Substitutions in a nanobody against FK506-binding protein 1

The target is FK506-binding protein 1: MSEELPQIEIVQEGDNTTFAKPGDTVTIHYDGKLTNGKEFDSSRKRGKPFTCTVGVGQVIKGWDISLTNNYGKGGANLPKISKGTKAILTIPPNLAYGPRGIPPIIGPNETLVFEVELLGVNGQ

The starting nanobody, numbered sequentially along its chain: DVQLVESGGGLVQPGGSLRLSCAASGRTFSSGSMGWFRQAPGKEREFIGAIIWSSGSAYYALSEYGRFTISRDNSKNTLYLQMNSLRPEDTAVYYCAATKHTLADDPKTFAYWGQGTLVTVSS

All structures and binding changes here are computed predictions, not measurements.

Problem: Is S33D, in the binder's CDR1, likely to strengthen binding?

Solution: No, predicted binding is far weaker. S33 has no steady contact with the target, and the variant cannot be placed reliably, so contacts do not explain the loss.

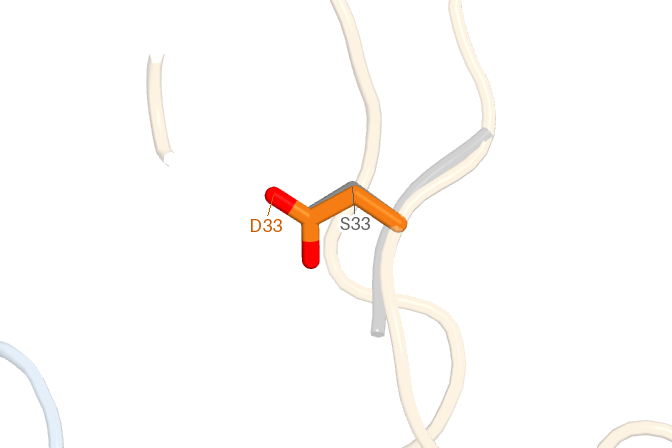
S33D laid onto the template's pose, with the old side chain gray and the new one orange; target residues, blue elsewhere, are too distant to draw. Only one of the repeated predictions is pictured each time, with dashes for its possible hydrogen bonds; only those that persist from model to model count as bonds in the text.

Problem: Which direction does binding move with T102K in CDR3?

Solution: Sharply downward, in the model. T102 hydrogen-bonds to target Y30 and D41, whereas lysine leaves no convincing bound arrangement. A long, charged side chain may suit this partly aromatic site poorly.

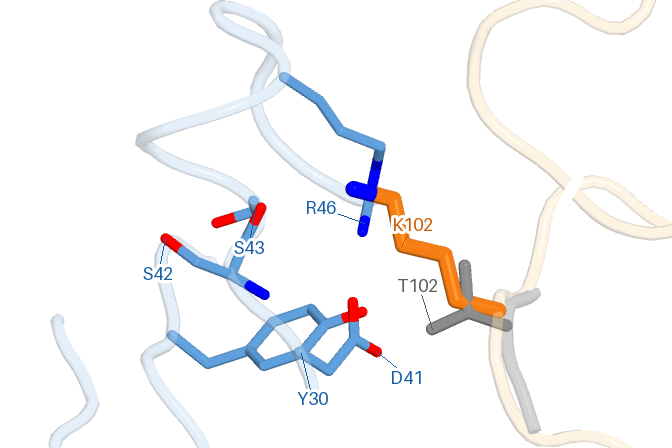
T102K laid onto the template's pose, near target Y30, D41 and R46.

Problem: Does K100E in CDR3 hurt or help binding?

Solution: It is predicted to help. K100 only grazes target F50 and T51, and E100 has no steady contact. The reversed charge may better suit a surface bearing target R46 and K48. K100E joins the template.

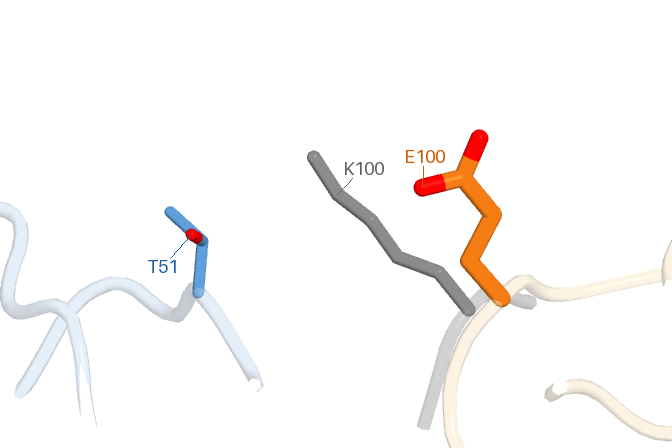
K100E beside target T51.

Problem: With K100E in place, can I order S33D without worrying about losing binding?

Solution: Yes, binding is expected to improve. Where serine had no partner, D33 forms a salt bridge with target R46. Binder S31 gains a backbone hydrogen bond to R46 and rests against target K48, and binder I52 meets R46, although binder T109 loses its hydrogen bond to the target Q58 backbone. The same substitution fares badly before K100E, so its value depends on context. S33D is carried forward.

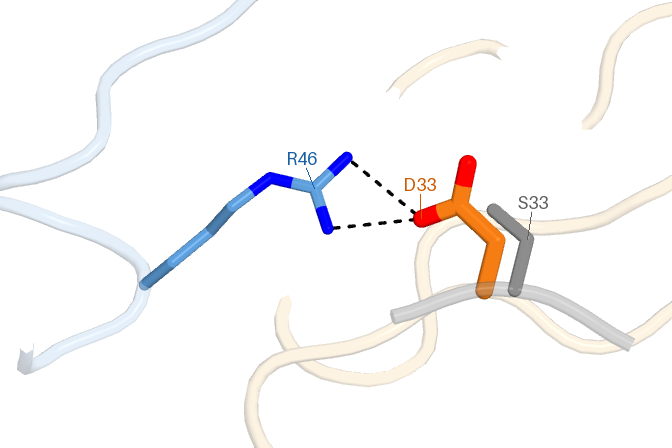
S33D beside target R46.

Problem: Is S31L/G32R in CDR1 likely to strengthen binding?

Solution: No, modelled binding weakens greatly. L31 loses serine's contacts with target R46 and K48, while R32 presses a positive charge against R46, which glycine only brushed. The binder shifts, regaining its T109 hydrogen bond but losing the D33 salt bridge and some I52 and Y60 packing. Repulsion is plausible, though either substitution could be responsible.

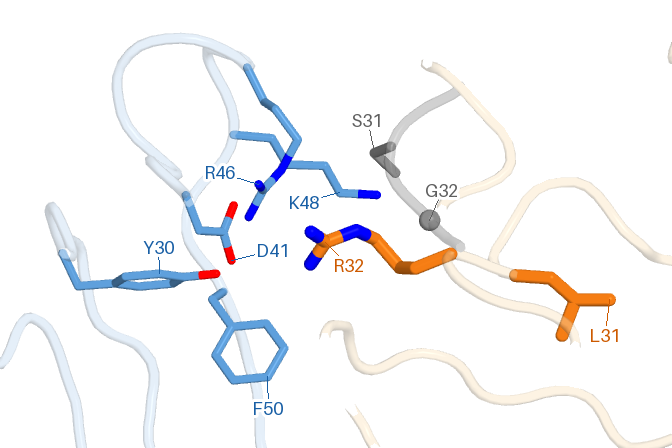
S31L/G32R with target R46, K48 and F50.

Problem: Which way does binding move with S57D/H101P, in CDR2 and CDR3?

Solution: Steeply downward, by prediction. In the template, S57 skims target I105 and H101 lies against target Q58; the variant has no dependable pose. Proline may distort the loop, or aspartate may be unwelcome beside a hydrophobic residue.

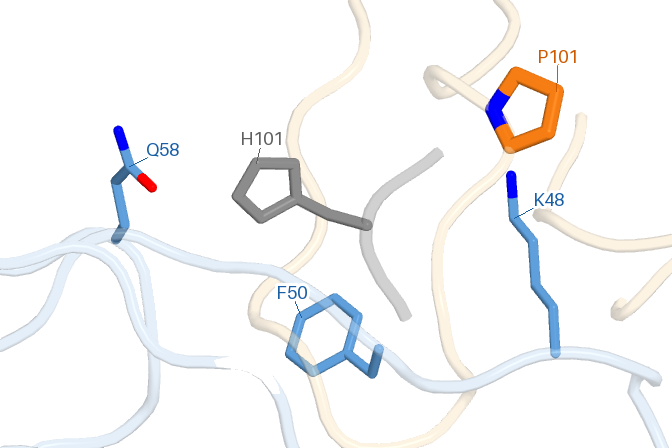
H101P laid onto the template's pose, near target K48, F50 and Q58.

Problem: Does S57F/D105N, in the same two loops, help or hurt?

Solution: It hurts predicted binding. Before and after, binder position 57 only brushes target I105, and binder position 105 only brushes target Y97 and I102. These contacts leave the decline unexplained.

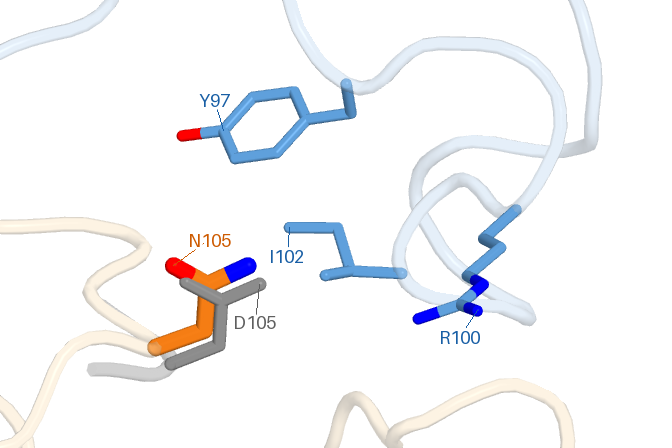
D105N with target Y97, R100 and I102.

Problem: Can I order G32P in CDR1 without risking binding?

Solution: No, binding is expected to drop. Glycine's faint contact with target R46 disappears, and neighbouring binder S31 comes away from target K48. Proline may restrict a backbone shape that supports these contacts.

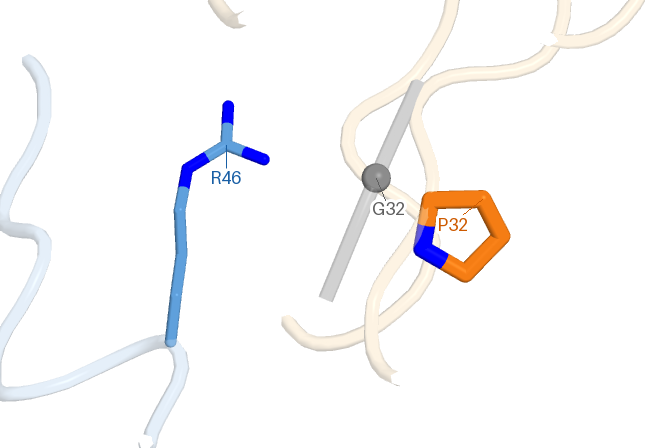
G32P beside target R46.

Problem: Is T102W in CDR3 likely to strengthen binding?

Solution: No, it is predicted to weaken it. Threonine now sits against target Y30, R46 and F50, and tryptophan keeps those partners while adding S43 and K48. Touching more residues brings no benefit, perhaps because these polar additions offer a large ring little hydrophobic shelter.

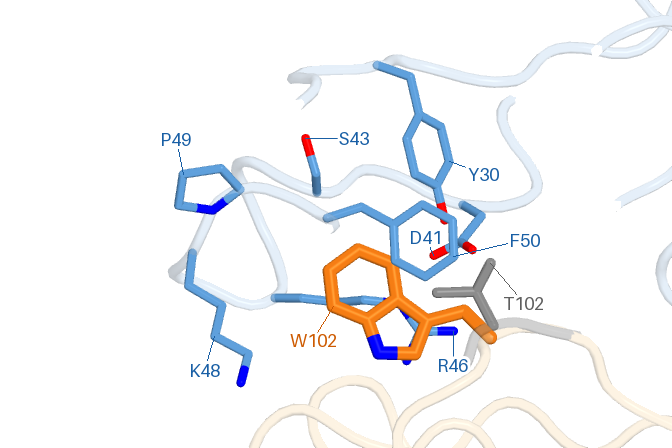
T102W among target Y30, S43, R46, K48 and F50.

Problem: Which direction does binding move with A58W in CDR2?

Solution: Far downward, in the model. Alanine lightly touches target P104 and I105, and with tryptophan no reliable complex emerges. There may be too little room for the ring.

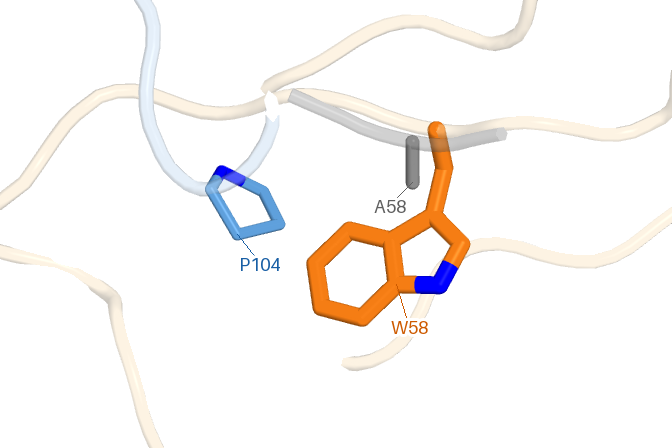
A58W beside target P104.

Problem: Does D33Q/I52W, in CDR1 and CDR2, hurt or help?

Solution: It hurts computed binding badly. Both original residues engage target R46, D33 through a salt bridge and I52 through packing, and the variant cannot be positioned with confidence. Lost charge, added bulk or both could be the cause.

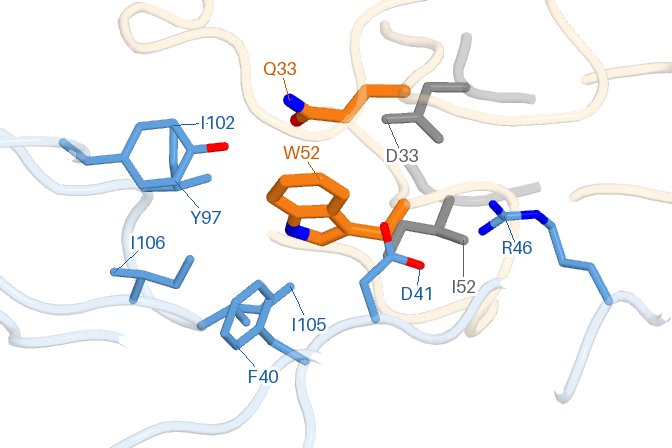
D33Q/I52W with target F40, D41, R46 and I105.

Problem: Can I order T102D in CDR3 and expect to keep binding?

Solution: No, predicted binding falls heavily. Threonine's packing against target Y30, R46 and F50 gives way to an uncertain pose. Burying a carboxylate near aromatic rings and target D41 is probably costly, and neither charge tried here is tolerated.

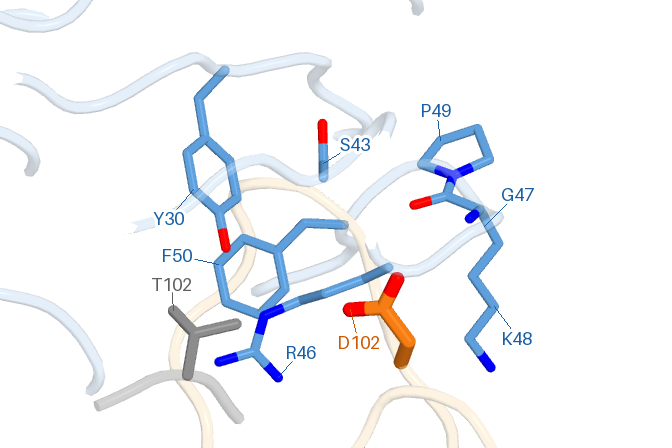
T102D laid onto the template's pose, near target Y30, R46 and F50.

Problem: Is D33S/H101F, in CDR1 and CDR3, likely to strengthen binding?

Solution: No, modelled binding is much weaker. S33 gives up the salt bridge to target R46, and F101 leans on target F50 where histidine met Q58. Binder S31, I52 and T102 also lose their packing with target K48, R46 and Y30, respectively. The missing bridge may loosen this region, but F101 could contribute too.

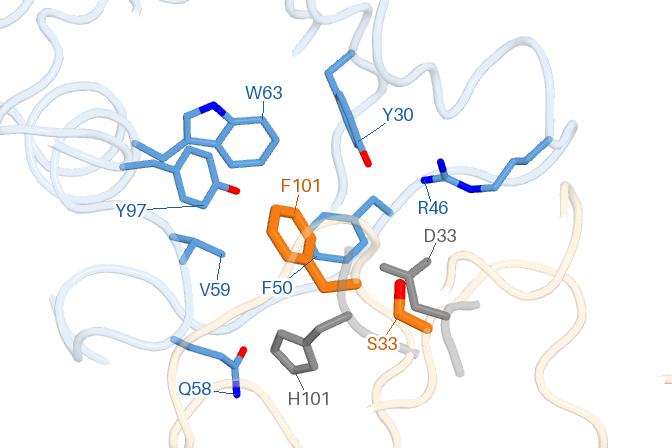
D33S/H101F with target R46, F50 and Q58.

Problem: Where does binding go with S30Y in the binder's CDR1?

Solution: Nowhere much; the prediction stays about flat. Serine and tyrosine alike only graze target R46, suggesting a peripheral position. The template keeps S30.

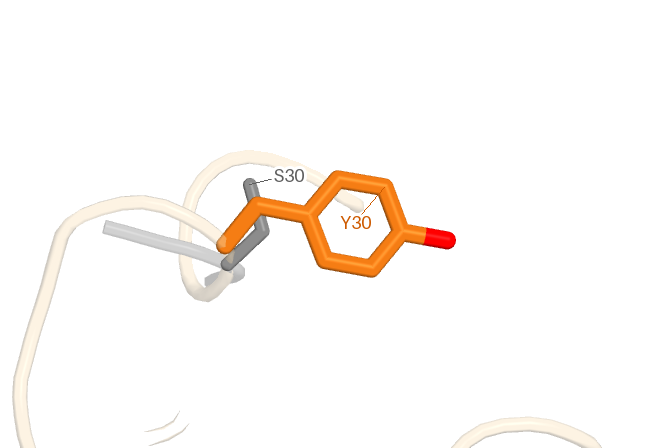
Binder S30Y, with no target residue close enough to draw.

Problem: Does I52L in CDR2 help or hurt?

Solution: It is predicted to hurt greatly. Isoleucine rests against target R46, whereas leucine merely skims target I105. The binder also loses the D33 salt bridge, S31 packing with target K48 and T102 packing with target Y30. Since the two side chains are the same size, branching seems to matter.

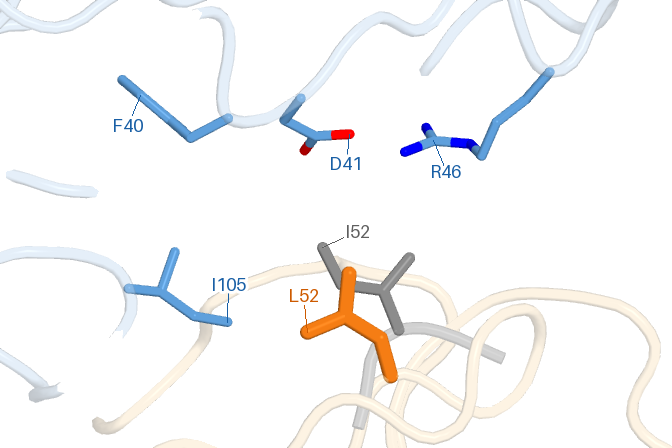
I52L with target F40, D41, R46 and I105.

Problem: Can I order Y59E in CDR2 without worrying about binding?

Solution: No, a large drop is expected. Y59 lies against target I102 and I105, and glutamate leaves no trustworthy pose. A charged group is probably a poor replacement for a ring on this hydrophobic patch.

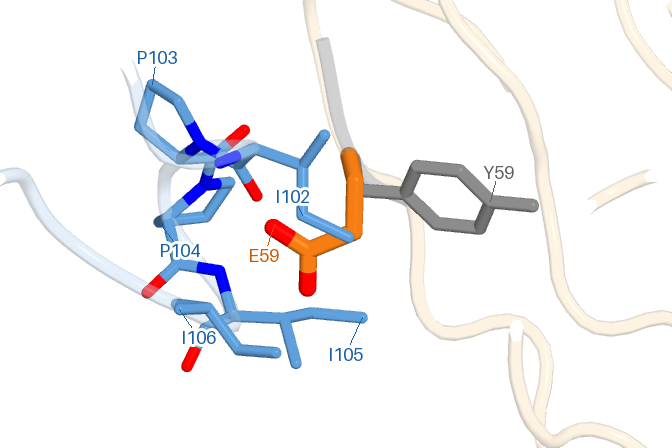
Y59E laid onto the template's pose, near target I102, P104 and I105.

Problem: Is T102W/A104S in CDR3 likely to strengthen binding?

Solution: Yes, predicted binding is far stronger. W102 keeps threonine's contacts with target Y30 and F50, leaves R46, and reaches the hydrophobic I60, W63 and F114. Binder H101 gains a hydrogen bond to the target Q58 backbone, and binder L103 trades target D41 and I102 for I106.

Neither alanine nor serine at binder position 104 has a steady target contact, yet T102W alone is unfavourable. Serine may therefore help the loop seat the ring in the pocket, though A104S is not tested alone. Both substitutions join the template.

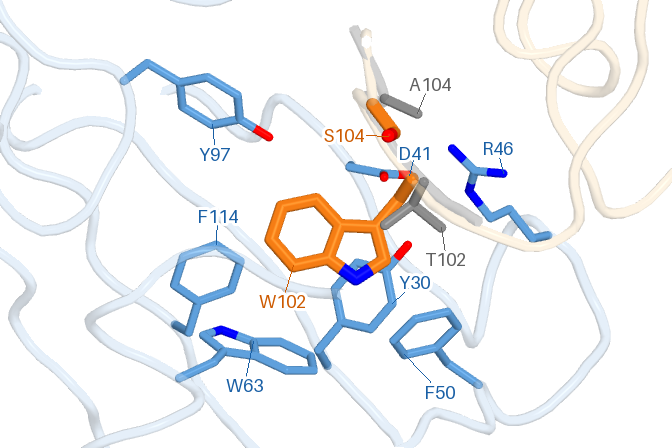
T102W/A104S with target Y30, F50, W63 and F114.

The best design overall carries S33D/K100E/T102W/A104S and is predicted to bind far better than the start: DVQLVESGGGLVQPGGSLRLSCAASGRTFSSGDMGWFRQAPGKEREFIGAIIWSSGSAYYALSEYGRFTISRDNSKNTLYLQMNSLRPEDTAVYYCAATEHWLSDDPKTFAYWGQGTLVTVSS

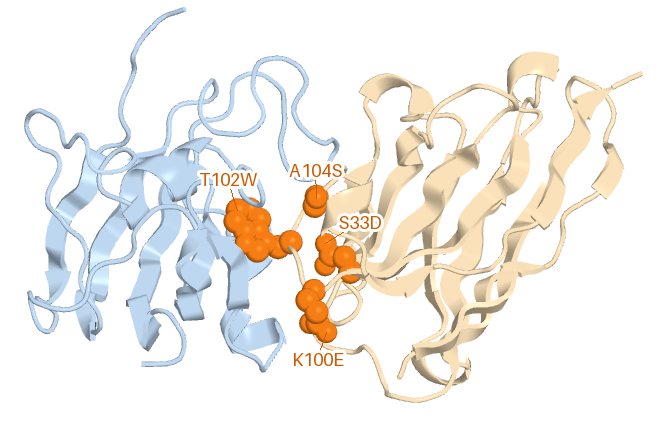
The final complex, with the target pale blue, the binder pale orange and the side chains that differ from the start as orange spheres.

The predictions favor a large aromatic side chain in the pocket lined by target Y30, F50, I60, W63 and F114, supplied by binder W102 together with S104. On either side, binder H101 engages target F50 and Q58, while hydrophobic L103 meets target F40, I105 and I106 and makes a backbone hydrogen bond to Y97.

They also favor acidic partners for the target's basic residues. In the final complex, binder D33 pairs with target R46 and binder E100 with target K48, and D33 helps only once E100 is present. Small S31 and G32 and beta-branched I52 appear to support this part of the binder. The target's hydrophobic loop from I102 to I105 is covered by binder Y59, Y60 and Y65.

The predictions argue against a charge at binder position 102, glutamate at 59, tryptophan at 58, proline at 32 and even leucine at 52, and more broadly against changes that disturb the contacts around target R46.